The binder, a nanobody, covered a surface of short strands, a helix end and the C-terminal loop of a DNA-binding GntR family transcriptional regulator from Nocardiopsaceae. Nonpolar side chains lay among charged ones and exposed backbone.

Target sequence: MAIDLDGPEFLRDQVAAILRGRISSGEYPPRRRIPPELELMDEFKVSRPTVRAALSILEAEGLIVTLRGKGRYVTGHLPPDANE

Starting nanobody: EVQLVESGGGLVQAGESLRLSCAASGSDDIILYMGWYRQPPGKQREGVAAITIQDNTRYAESVKGRFAISKANAKNTVYLQMNSLRPEDTAVYYCKVDTLEAEYWGQGTQVTVSS

Residues were numbered sequentially along each chain, not by an antibody scheme. All structures and binding changes were computed, and none was checked by measurement.

The first design carried Q54G/L100W. In the binder's CDR2, Gln54 lay against target Val65 and hydrogen-bonded to the Thr66 backbone, while Leu100 in CDR3 rested on target Leu67 and Tyr73. Predicted binding was severely impaired, and the variant could not be placed reliably. Glycine may have given up useful contacts, or tryptophan may have been too bulky.

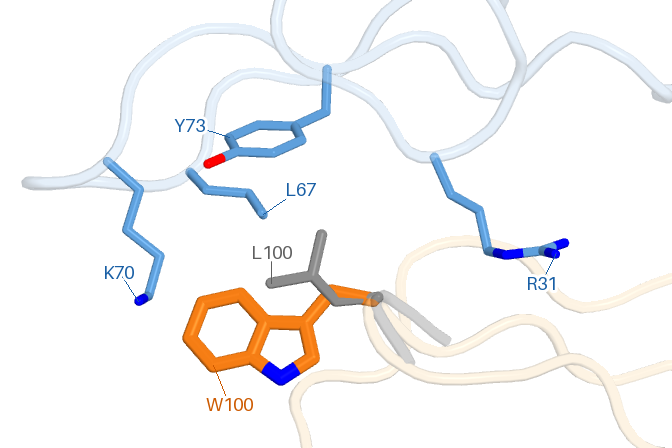
L100W, overlaid on the earlier pose near target Arg31, Leu67, Lys70 and Tyr73, with the old side chain gray, the new one orange and target residues blue. Throughout, dashed lines are the polar contacts of just the one model drawn; the text follows the consensus of the predictions, so the two can differ.

In Y33L/Y59M, CDR1's Tyr33 had contacted target Thr75 and Leu78 and hydrogen-bonded to the His77 backbone, whereas CDR2's Tyr59 only grazed target Pro80. The pair did not appreciably alter predicted binding and was not adopted. Leu33 kept just Thr75, Met59 found no stable partner, and binder Asp98 lost its salt bridge to target Arg31. New contacts from binder Tyr37 to His77 and binder Arg58 to Gly62 may have compensated.

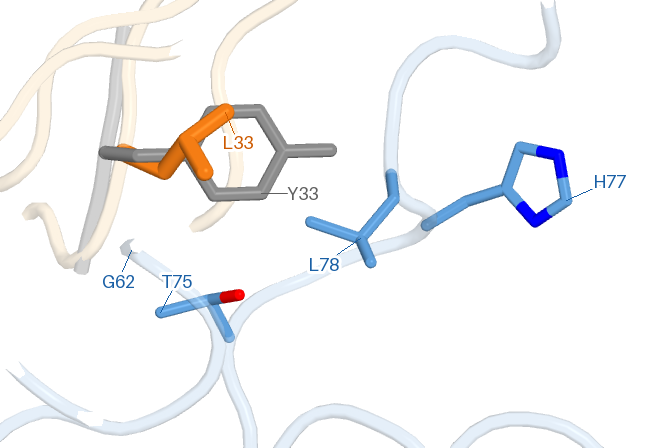
Y33L beside target Gly62, Thr75, His77 and Leu78.

T52I/L100F enlarged CDR2's Thr52, which touched target Val65, and Leu100, which touched target Leu67 and Tyr73. In the model, this variant performed far worse than the working design. No dependable binding geometry emerged. An aromatic ring at position 100 had now accompanied two large losses, suggesting limited room, although neither design isolated it.

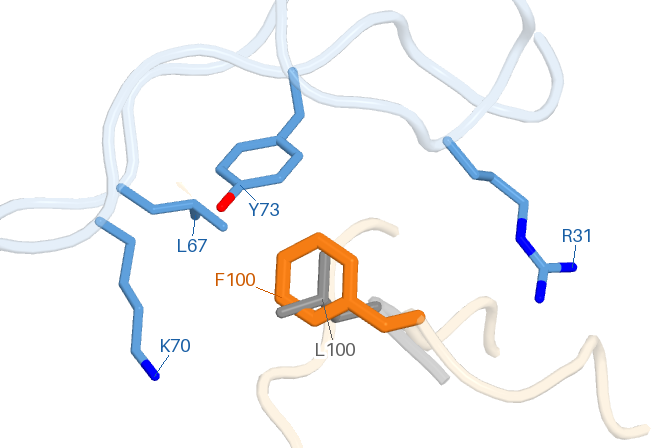
L100F, overlaid on the earlier pose near target Arg31, Leu67, Lys70 and Tyr73.

A50L lengthened a CDR2 alanine that sat against target Leu78 and Pro79. The computed change in binding was negligible, and alanine stayed. Leu50 merely brushed Gly62, Thr75 and Gly76, and the binder shifted: its Tyr33 lost His77 and Leu78, while its Gln54 gained a hydrogen bond to Glu59. The extra bulk apparently traded one set of contacts for another.

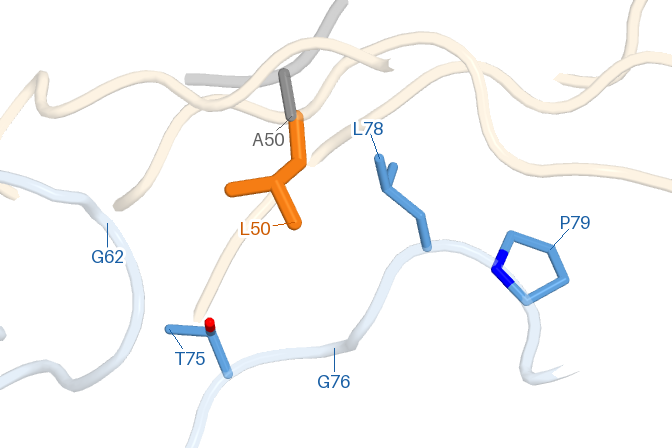
A50L among target Gly62, Thr75, Gly76, Leu78 and Pro79.

Y59P/A102L changed two peripheral residues, Tyr59 near target Pro80 and CDR3's Ala102 at the fringe of target Arg31. Relative to the working design, the pair was predicted to disfavor complex formation. Pro59 made no lasting contact, and Leu102 stayed marginal. The contacts did not explain the loss, though proline might have strained the binder's backbone.

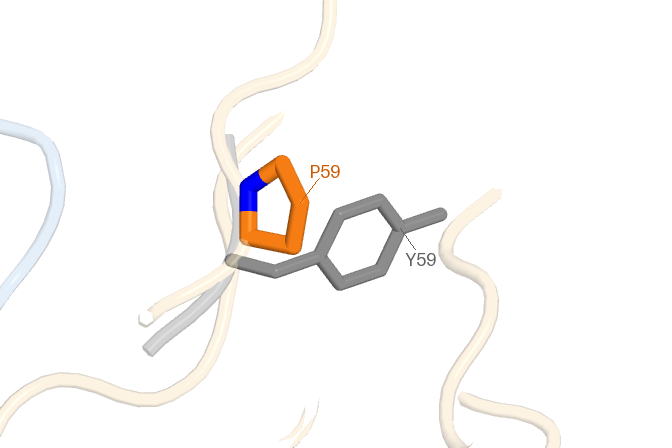
Y59P, with no target residue close enough to draw.

N56K replaced a CDR2 asparagine that hydrogen-bonded to the backbone of target Glu59 and touched Ala60. Modelled binding was impaired. Lys56 kept Ala60 but lost Glu59 and formed no salt bridge, although binder Ile53 gained Leu67. A long, charged chain probably fitted this helix end poorly despite the nearby glutamates.

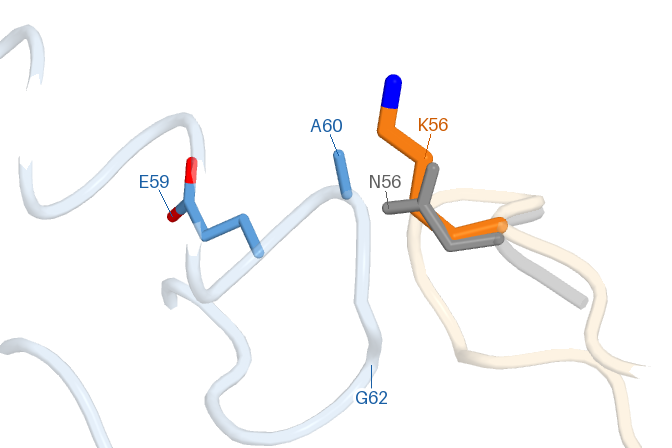
N56K near target Glu59, Ala60 and Gly62.

T99L altered a CDR3 threonine that scarcely reached target Arg31. In this binder, the mutation reduced predicted binding. Leu99 was equally remote, and binder Leu32 lost contact with Val65, hinting at an indirect effect on the neighboring loop.

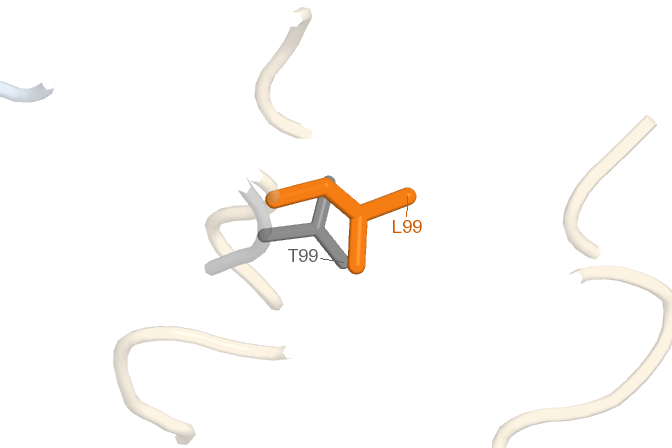
T99L, with no target residue within drawing range.

Y33P/L100D replaced Tyr33, the partner of target Thr75, His77 and Leu78, together with Leu100, the partner of Leu67 and Tyr73. The variant was computed to perform far worse than the working design. Its position on the target was unresolved. Proline could have distorted CDR1, and aspartate would have brought charge to a nonpolar patch, so either might have been responsible.

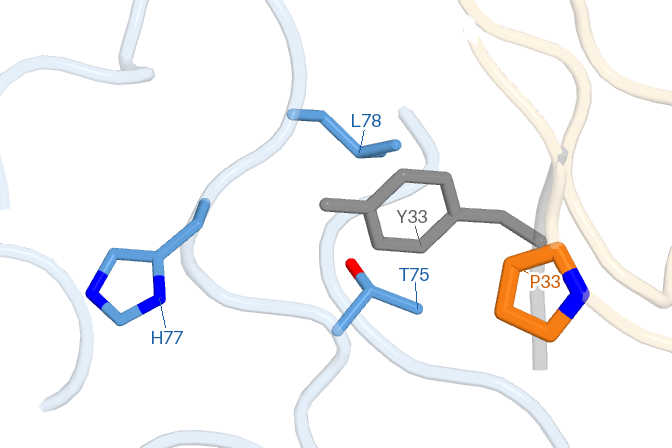
Y33P, overlaid on the earlier pose near target Thr75, His77 and Leu78.

Q54N/E101S shortened Gln54, which met target Val65 and the Thr66 backbone, and neutralized CDR3's Glu101, at the margin of target Arg31. The predicted change was an increase in binding, and this became the working design. Asn54 retained Val65 and the hydrogen bond while also nestling against Glu59 and Thr66, and binder Ile53 reached Leu67. Ser101 remained peripheral. The shorter amide may have seated CDR2 more closely, but the two mutations were not separated.

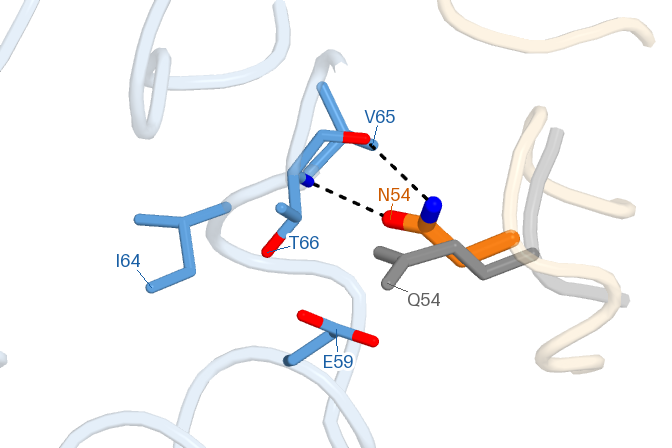
Q54N beside target Glu59, Ile64, Val65 and Thr66.

I30W/N56V changed CDR1's Ile30, which lay on target Leu67 and Lys70, and Asn56, which met the Glu59 backbone and Ala60. The pair was predicted to favor complex formation, and both mutations were carried forward. Trp30 kept the same partners, plausibly covering more of the leucine and the lysine's hydrocarbon stem. Val56 fitted against Glu59 and Ala60 without a hydrogen bond, suggesting that a compact nonpolar group could serve there. Their individual contributions were unknown.

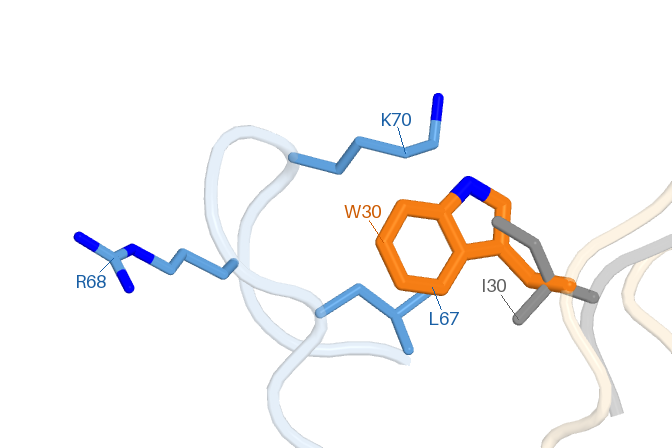
I30W near target Leu67, Arg68 and Lys70.

Y33L was then tested alone, with Tyr33 now touching target Thr75, Gly76 and Leu78 and bonding to the His77 backbone. Predicted binding was impaired. Leu33 held only Leu78, and binder Tyr37, Asn54 and Arg58 each lost a contact. Leucine probably covered too little of the loop, a deficit that the earlier background or the accompanying Y59M may have masked.

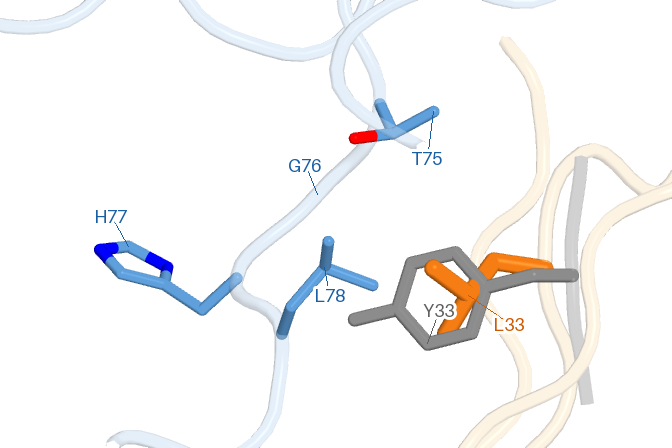
Y33L beside target Thr75, Gly76, His77 and Leu78.

Y33F removed just the hydroxyl from the same tyrosine, with its His77 hydrogen bond and three other target partners. The mutation left computed binding essentially unaltered, and tyrosine was retained. Phe33 contacted Gly76 and Leu78 but lost Thr75 and the hydrogen bond. The ring therefore seemed to matter more than the hydroxyl.

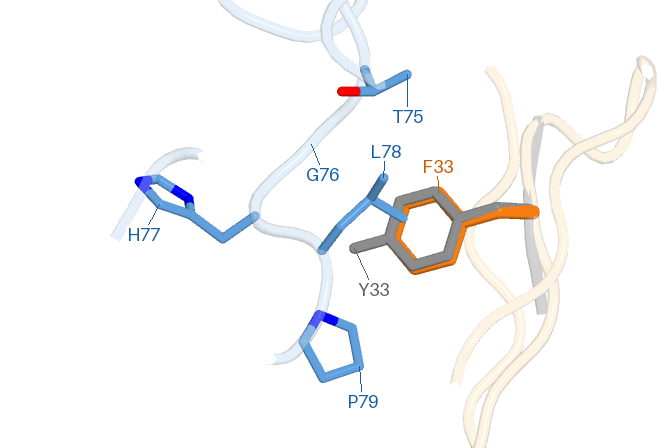
Y33F along target Thr75, Gly76, His77, Leu78 and Pro79.

In L32E/R58H, CDR1's Leu32 had lain among target Arg31, Val65 and Leu67, and CDR2's Arg58 had touched Glu61 and Pro80 and hydrogen-bonded to the Glu61 backbone. The variant's predicted performance fell far below that of the working design. The model gave no trustworthy complex. Burying a carboxylate against valine and leucine was a likely cost, although histidine could not be excluded.

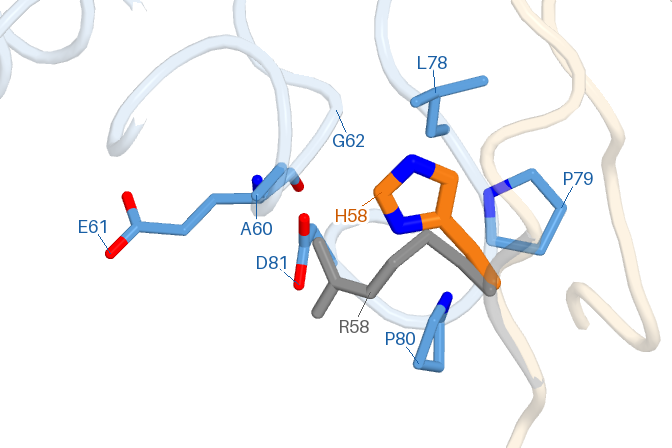
R58H, overlaid on the earlier pose near target Ala60, Glu61, Gly62 and Leu78 through Asp81.

R58A by itself truncated the arginine that engaged target Glu61 and Pro80. The computed change in binding was negligible, so the working design stood. Ala58 only skimmed Leu78 and Pro80, while binder Thr52 gained Leu78. The arginine's contacts appeared dispensable, pointing back to L32E as the likelier cause of the preceding loss.

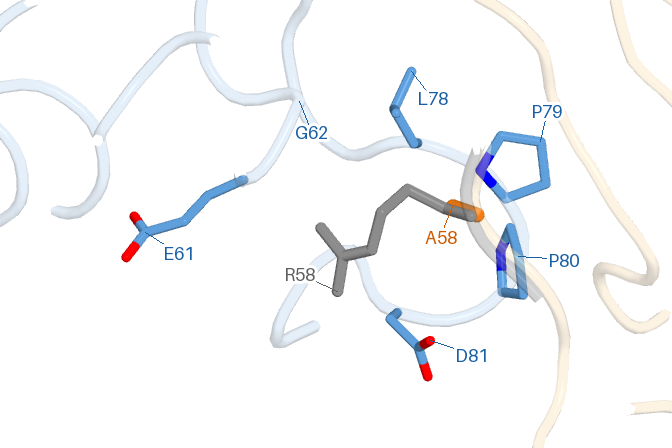
R58A near target Glu61, Gly62 and Leu78 through Asp81.

R58K kept the positive charge of that same partner of Glu61 and Pro80. Complex formation was predicted to be largely unaffected, and the mutation was not kept. Lys58 made only glancing contact with Glu61 and Leu78, again suggesting that the backbone hydrogen bond contributed little.

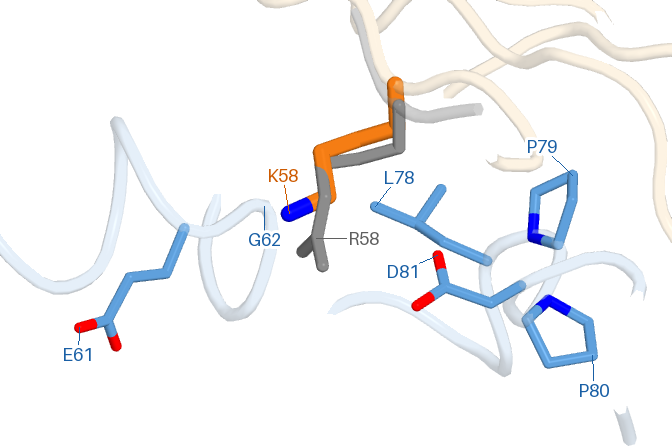
R58K near target Glu61, Gly62 and Leu78 through Asp81.

Y59V put a small branched residue in place of the tyrosine that grazed target Pro80. Modelled binding was preserved, and the working design remained as before. Val59 grazed Pro80 too, consistent with a position largely outside the interface.

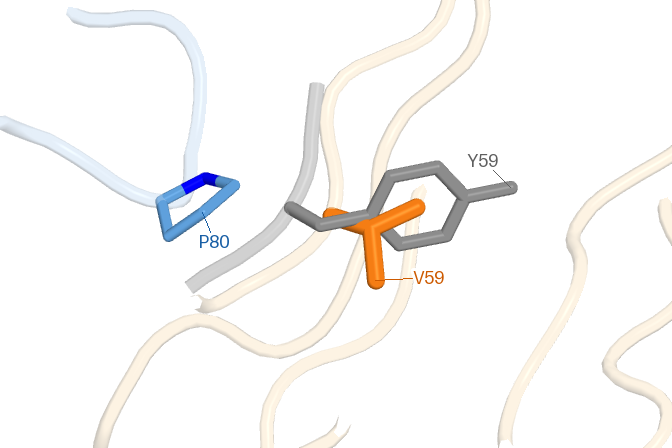
Y59V near target Pro80.

R58S/E103F replaced Arg58, beside target Glu61 and Pro80, and CDR3's Glu103, which formed a salt bridge with target Arg31. Together they reduced predicted binding. Ser58 hydrogen-bonded to the Pro79 backbone, while Phe103 hardly reached Arg31. Since position 58 had tolerated alanine, suspicion fell on E103F, which exchanged a charge pair for a ring with little to rest against.

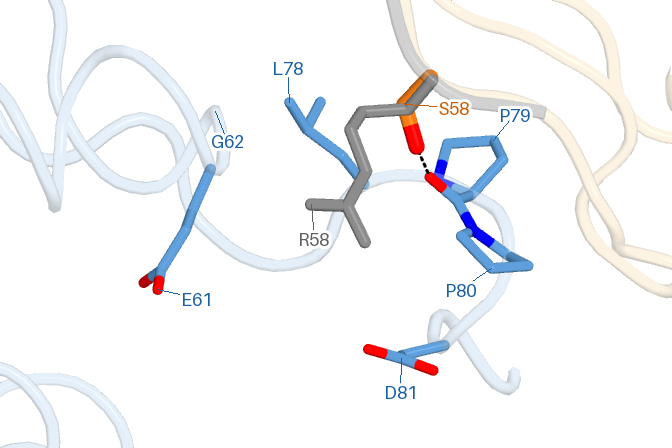
R58S near target Glu61, Gly62 and Leu78 through Asp81.

D98T neutralized a CDR3 aspartate that formed a salt bridge with target Arg31 and a hydrogen bond to the Gly76 backbone. The variant was predicted to perform better than the working design and replaced it. Thr98 rested against Arg31, whose hydrogen bond moved from the backbone of binder Thr99 to that of Leu100. Binder Thr52 gained Leu78, and Glu103 lost its salt bridge. A neutral residue may have been cheaper to bury, and neither charge pair appeared essential.

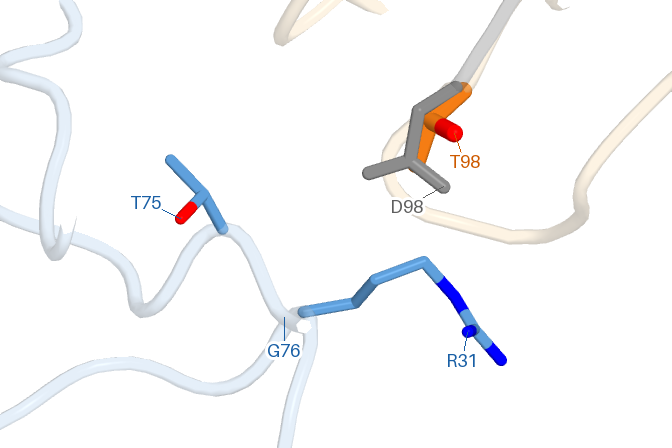
D98T beside target Arg31, Thr75 and Gly76.

Y33I replaced the tyrosine that now spanned target Thr75, Leu78 and Pro79 and bonded to the His77 backbone. The computed change was a decrease in binding. Ile33 reached only Thr75, while binder Thr52 lost Leu78 and Asn54 lost its close fit against Thr66. Like leucine, isoleucine seemed unable to supply the ring's reach.

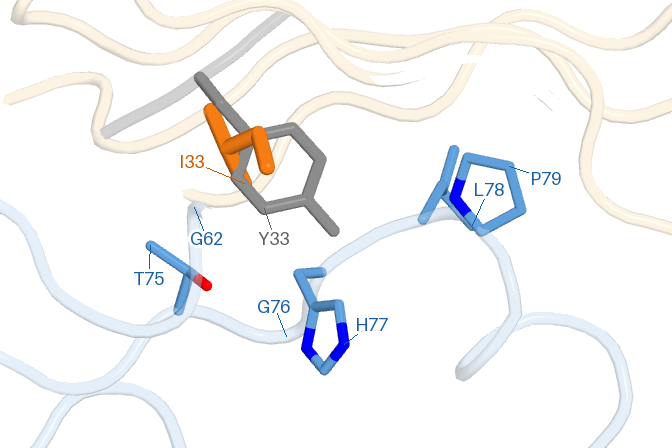
Y33I near target Gly62 and Thr75 through Pro79.

The best design overall carried I30W/Q54N/N56V/D98T/E101S and was predicted to bind far better than the starting nanobody, with a confidently modelled interface.

Final sequence: EVQLVESGGGLVQAGESLRLSCAASGSDDWILYMGWYRQPPGKQREGVAAITINDVTRYAESVKGRFAISKANAKNTVYLQMNSLRPEDTAVYYCKVTTLSAEYWGQGTQVTVSS

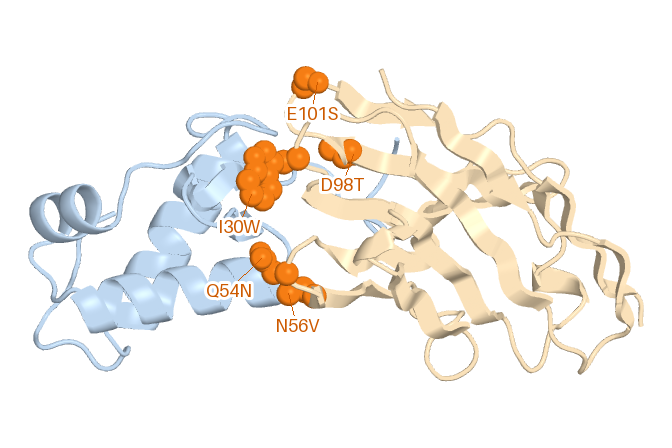
The final complex, with the target pale blue, the binder pale orange and the mutated side chains as orange spheres.

Taken together, the predictions favored close nonpolar coverage of target Val65, Leu67 and Tyr73, supplied by binder Leu32, Thr52, Ile53 and Leu100, with Trp30 extending to Lys70. They favored an aromatic ring at binder position 33 against the loop around Leu78, a short amide at 54 bonding to the Thr66 backbone, a compact residue at 56 beside Glu59 and Ala60, and neutral threonine at 98 against Arg31. The choices at 30, 54 and 56 rested on paired mutations, and positions 50, 58 and 59 allowed some variation.

The predictions argued against lysine at 56, leucine at 99 and aliphatic replacements at 33. On the evidence of double mutants alone, they also discouraged acidic residues at 32 or 100, aromatic rings at 100 or 103, glycine at 54, and proline at 33 or 59. Across this surface, fit appeared to count for more than added charge pairing.